Researcher: The target is a TPM domain-containing protein from Chitinophagaceae, possibly just one domain of it, and the binder is a 92-residue minibinder.

Target sequence: MGLLPFTIKKSIFTAEETQRIVSAIRTSEQKTSGEIRVFIEAKNTYVSPMDRAVEVFAHLKMEQTDHRNGVLLYIAHKHHEVALFADEGIYQKAGAEFWNKEVTNMIANFRDNHLPEGIIQCVLDVGEALAAAFPYIPTEDKNELPDDIVFGKL

Starting binder: DEKLEEVKKVVEELVKEYGFKDAKVVDGDETEEGAYFVKIQFGNSSLQLKLKKKMWKKRRKIVRKVHEKIKELYEDDPDAWIAYEFGPPRSV

Computed backbone of the complex, before any changes:
């Protein structure tokens, strides 16, 4: 079958899967002043996913939280690469064992092709860590970033 | 020599900062070309880096080479994923 000129470019996720991920982010952010973003693209255009994640974090202006408590989950799904980057306000408070457990569990799901489940569990766990360290305070709600989840292309 | 030992320490600390807490530098040498050779052990796996003398002080370049070598370790496993976790580096 040949290509159609208007073939809709399919997301890696169904609409239901995307909705579940977005819901997990929003639910987690309601409990904390911290921000969580998931950025998913097909291929990493840098040498390392760590370099790409830092660039994405800066482009999304995630350092602009009052407590430096933004967390970015970066995924290049065709390269099978993940970088979980946590700003200075939350990285040490959650501790290295927490972050290591999160990426270990996530790529175990990814190996089994359970990408949405792996992402969702990581988001929920990060949300709990952020809520413990930086609970949401309604009179000081100022740390909202524009997008919950970003698919490629900046 | 003392420079080689410093290089080994820097590489080991950096690899651990990106989530490889059980990593150890188990060997090293200086090549005739003036580069450093460093062998890193991860559980039952190992990788080897060659770092030009100017490069070993550049944290991002070391990280890029480690990533390239880790990809080589798993290139025969199409289901493998490589994941890093990290915070900001110490600022200047």
């Amino acid at each position: 079958m040949g290509l159609l000129p208007f073939t809709i470019k399919k997301s890696i996720f169904t609409a239901e899967e995307t909705q579940r991920i977005v819901s997990a982010i929003r639910t987690s952010e309601q409990k904390t002043s911290g921000e969580i973003r998931v950025f998913i693209e097909a291929k990493n255009t840098y040498v390392s996913p760590m370099d790409r994640a830092v660039e994405v974090f800066a482009h999304l202006k995630m350092e602009q939280t009052d407590h430096r408590n933004g967390v970015l989950l970066y995924i290049a799904h065709k390269h099978h690469e993940v970088a979980l980057f946590a700003d200075e306000g939350i990285y040490q408070k959650a501790g290295a064992e927490f972050w290591n457990k999160e990426v270990t569990n996530m790529i175990a799901n990814f190996r089994d092709n359970h990408l949405p489940e792996g992402i969702i569990q990581c988001v929920l766990d990060v949300g709990e860590a952020l809520a413990a360290a930086f609970p949401y305070i309604p009179t000081e709600d100022k740390n909202e970033l524009p997008d919950d989840i970003v698919f490629g292309k900046l | 020599d003392e420079k080689l030992e410093e290089v080994k320490k820097v590489v080991e600390e950096l690899v651990k900062e990106y989530g490889f807490k059980d990593a150890k530098v188990v060997d090293g040498d200086e090549t005739e070309e003036g580069a450093y050779f460093v062998k890193i052990q991860f559980g039952n796996s190992s990788l080897q880096l060659k770092l030009k003398k100017k490069m070993w002080k550049k944290r991002r370049k070391i990280v890029r080479k480690v990533h390239e070598k880790i990809k080589e370790l798993y290139e025969d496993d199409p289901d493998a994923w490589i994941a890093y976790e990290f915070g900001p580096p110490r600022s200047v």

Where does it sit?

Modeller: The binder's fourth strand pairs with the target strand running from H80 to A86. Target helices flank the site, with M50 and V54 on one side and V103, I107 and R111 on the other. All structures and binding outcomes here come from computation, not measurement.

Researcher: What do the binder mutations E17D and F86W do together?

Modeller: They are predicted to be strongly deleterious. D17 loses a marginal contact with target Y91. W86 keeps the strand's backbone hydrogen bonds and its packing on target M50 and F85, but loses V54. The larger ring may fit poorly, though neither mutation is isolated.

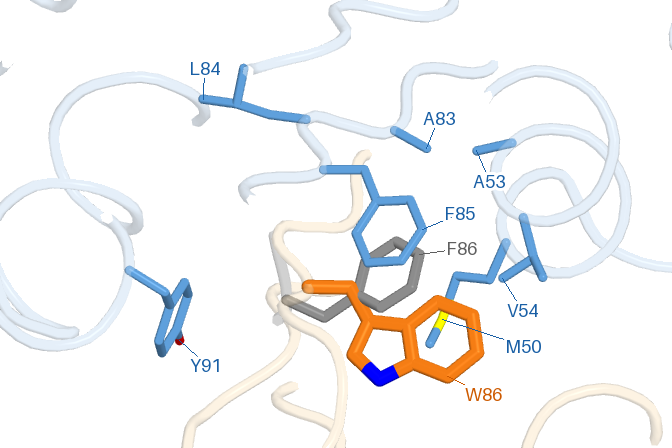
F86W near target M50, V54 and F85, with the old side chain gray, the new one orange and target residues blue. Throughout, dashed lines are the polar contacts of just the one model drawn; a bond that most other predictions lack is treated as absent in the text.

Researcher: And A80E with I82E?

Modeller: The predicted effect is strongly negative, with no reliable pose. Both original residues hydrogen-bond through their backbones, A80 to target H80 and I82 to target H80 and V82. Added negative charge may unsettle this pairing.

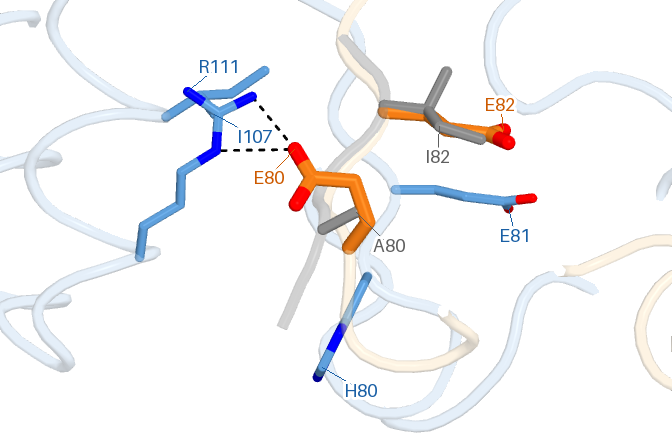
I82E and A80E near target H80, E81 and R111.

Researcher: How about D77L with E85N?

Modeller: That variant is expected to reduce affinity sharply, and its placement is uncertain. Leucine cannot keep D77's salt bridge to target R111. The shorter asparagine may miss target Y91, which E85 hydrogen-bonds while lying against W99, N100 and V103. Either loss could matter.

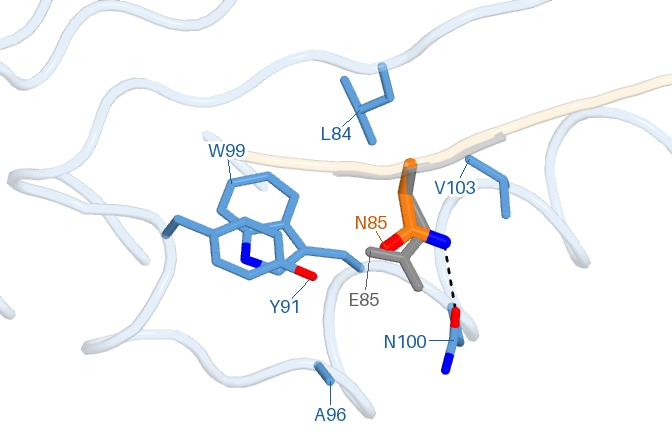
E85N near target Y91, W99, N100 and V103.

Researcher: What does K21Y do?

Modeller: It is predicted to be neutral. Loop residue K21 has no lasting contact, whereas tyrosine hydrogen-bonds to target Y91 and the A96 backbone and rests against A96 and N100. Extra contacts need not bring a predicted gain, and the start remains the working design.

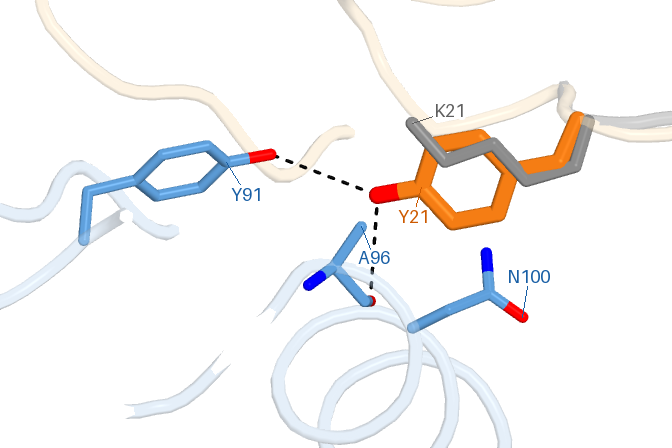
K21Y near target Y91, A96 and N100.

Researcher: And A83M?

Modeller: It is computed to be highly unfavorable, leaving no dependable pose. The binder's A83 points from the paired strand toward target V82, V103 and I107. Methionine suits greasy surroundings, but probably lacks room here.

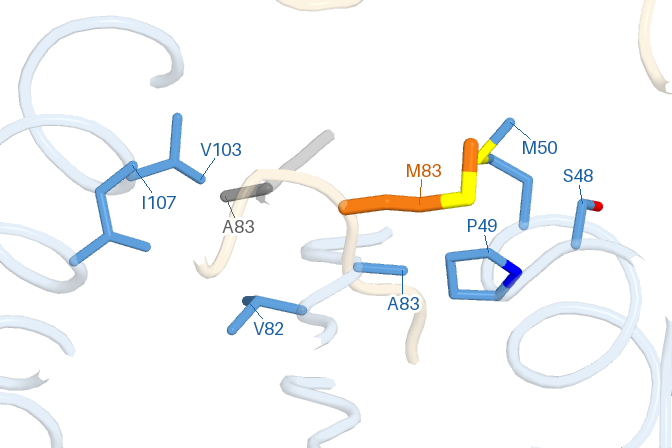
A83M, laid onto the earlier design's pose, near target V82, V103 and I107.

Researcher: What about W81F with I82L?

Modeller: The pair is predicted to be very harmful, and the complex becomes uncertain. W81, just before the strand, nestles among target I75, H77, H80, E81, V82, I107, F110 and L115. Phenylalanine may underfill that pocket, while leucine favors strands less than isoleucine does.

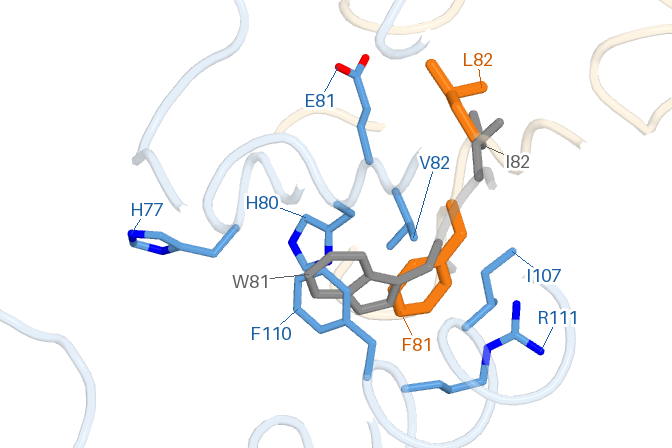
W81F and I82L near target H80, V82, I107 and F110.

Researcher: How does A83S fare?

Modeller: Its predicted effect is strongly negative. Serine still touches target V103 and I107 but loses V82, and binder D79 slips off target R111. Burying a hydroxyl is probably costly. Taken with methionine, this suggests the position needs something both small and nonpolar.

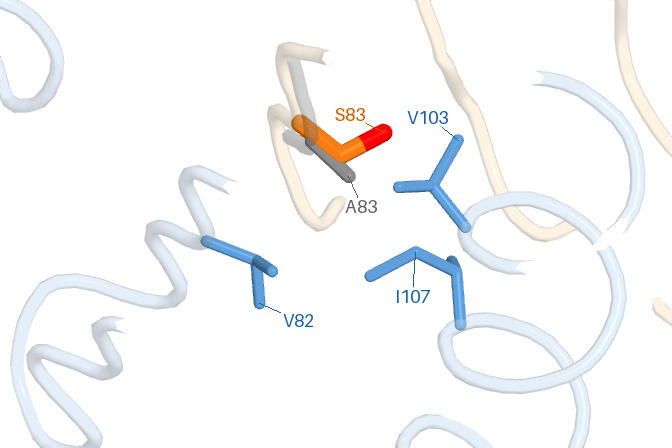
A83S near target V82, V103 and I107.

Researcher: And A80L?

Modeller: It is expected to enhance affinity, and it joins the working design. This loop position keeps its backbone hydrogen bond to target H80 and gains no contact itself. Elsewhere, binder K39 meets target N100 and binder R59 meets target M50, while binder D29 approaches the like-charged target E97. The binder may settle differently, but the contacts give no clear explanation.

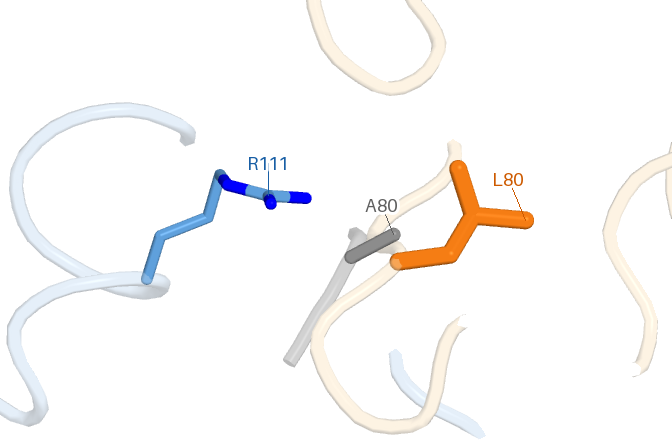
A80L near target R111.

Researcher: On that background, what do E85M and F86Y do?

Modeller: They are computed to be very unfavorable, with no trustworthy pose. Methionine cannot reproduce E85's hydrogen bond to target Y91, and tyrosine adds a hydroxyl where F86 meets the nonpolar target M50, V54 and F85. Either could be responsible.

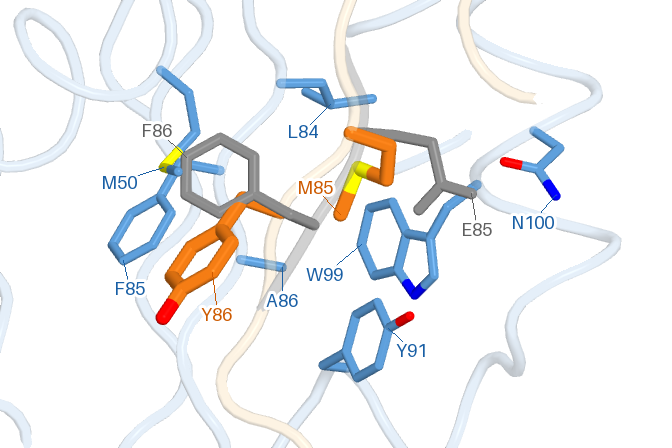
F86Y and E85M near target M50, F85, Y91 and W99.

Researcher: And R60Y with W81M?

Modeller: A large drop in affinity is predicted, and the binder has no settled placement. Tyrosine cannot replace the salt bridge from helix residue R60 to target D51. Flexible methionine is probably a poor substitute for W81's broad ring, although the two effects cannot be separated.

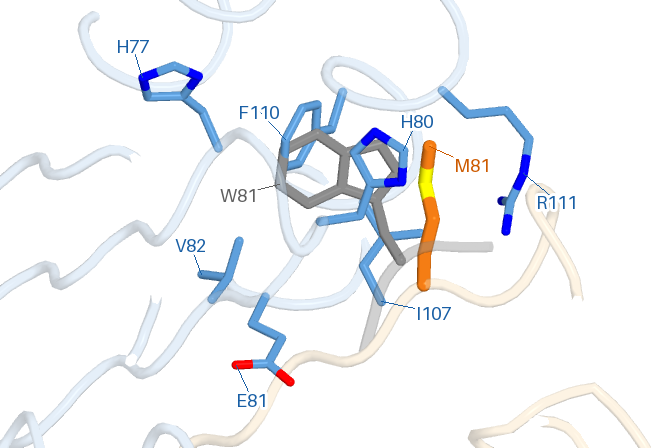
W81M near target H77, V82, I107 and F110.

Researcher: What happens with W56M?

Modeller: It is predicted to be strongly deleterious. W56, in the binder's second helix, lies against target M50, and methionine loses that contact. Binder V38 also leaves M50 and K39 leaves target N100, though F86 gains target A53. The tryptophan may help organize the packing around M50.

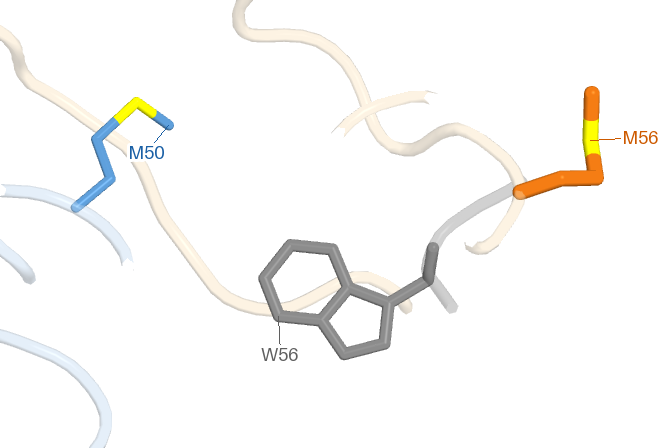
W56M near target M50.

Researcher: And F86Q?

Modeller: It is expected to reduce affinity greatly, and no convincing pose emerges. A polar amide replaces the ring lying against target M50, V54 and F85. Alongside the tryptophan and tyrosine variants, this suggests a patch suited to phenylalanine's size and nonpolar character.

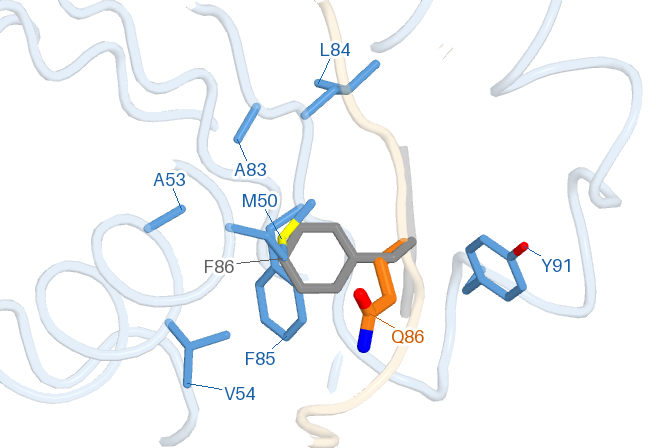
F86Q near target M50, V54 and F85.

Researcher: What about Q48N?

Modeller: The predicted effect is strongly negative, with the pose in doubt. Q48, in the binder's third strand, has no persistent target contact, so the interface doesn't explain this. Asparagine might weaken the binder's own sheet.

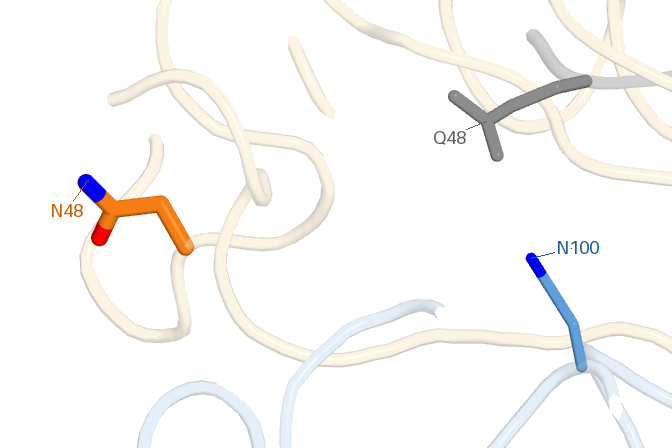
Q48N, laid onto the earlier design's pose, near target N100.

Researcher: And W81F by itself?

Modeller: It is predicted to be harmful. Phenylalanine keeps target H80, I107, F110 and R111 but loses I75, H77, E81, V82 and L115. The salt bridge from binder D77 to target R111 also disappears, as does binder S91's hydrogen bond to target E88. An aromatic ring alone seems insufficient without tryptophan's reach.

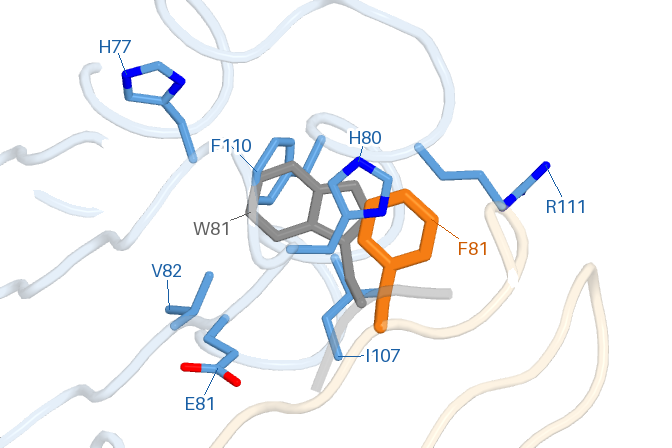
W81F near target H77, H80, I107 and F110.

Researcher: How about V38W with W81Q?

Modeller: That is computed to be highly unfavorable, without a reliable pose. Tryptophan may crowd target M50, which V38 touches from the binder's second strand, and glutamine puts a smaller, polar group in W81's largely hydrophobic pocket. Both could contribute.

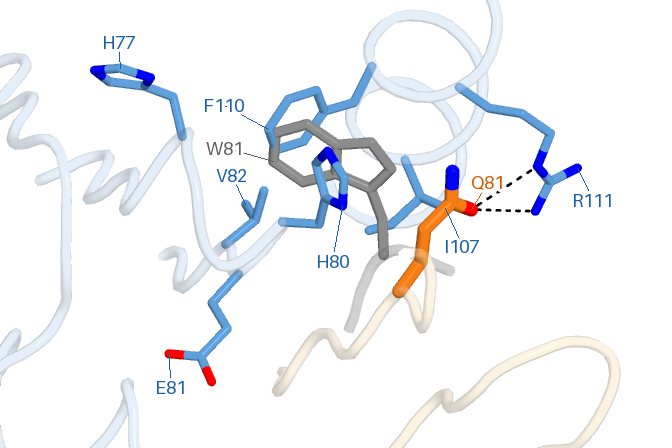
W81Q near target H77, V82, I107 and F110.

Researcher: And E12K with T31V?

Modeller: The pair is predicted to be beneficial, and both enter the working design. Neither position 12, in the first helix, nor position 31, in a loop, holds a target contact before or after. Binder R64 even leaves target V47, and binder A83 leaves target V82. The contacts don't explain the gain, and neither mutation can be credited alone.

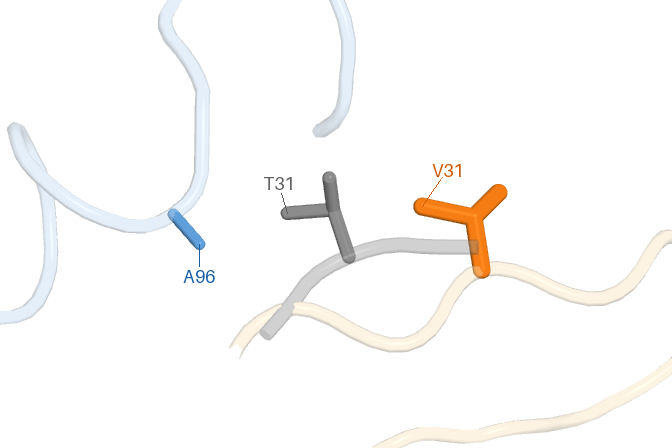
T31V near target A96.

Researcher: Which design comes out best overall?

Modeller: The one carrying E12K, T31V and A80L. It is predicted to bind far better than the start, with a confidently modelled interface.

Final binder: DEKLEEVKKVVKELVKEYGFKDAKVVDGDEVEEGAYFVKIQFGNSSLQLKLKKKMWKKRRKIVRKVHEKIKELYEDDPDLWIAYEFGPPRSV

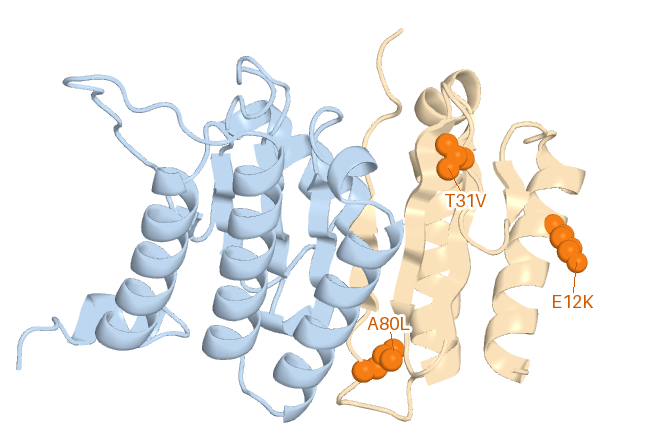
The final complex, with the target pale blue, the binder pale orange and side chains that differ from the start as orange spheres.

Researcher: So what does this target want from a binder?

Modeller: The predictions favor a strand paired with the target's H80 to A86 backbone, with closely fitted side chains on both flanks. On the binder, that means tryptophan at 81 for the pocket around target I107 and F110, alanine at 83, and phenylalanine at 86 joining W56 around target M50 and V54. Binder D77 pairing with target R111 and binder E85 bonding to target Y91 look worth keeping, though neither is changed alone.

They disfavor a smaller residue at 81, bulk or polarity at 83, a polar group at 86, methionine at 56, asparagine at 48, and acids at 80 and 82 together. The predicted gains come from side chains with no steady target contact, so the models favor preserving the interface core and varying its surroundings with care.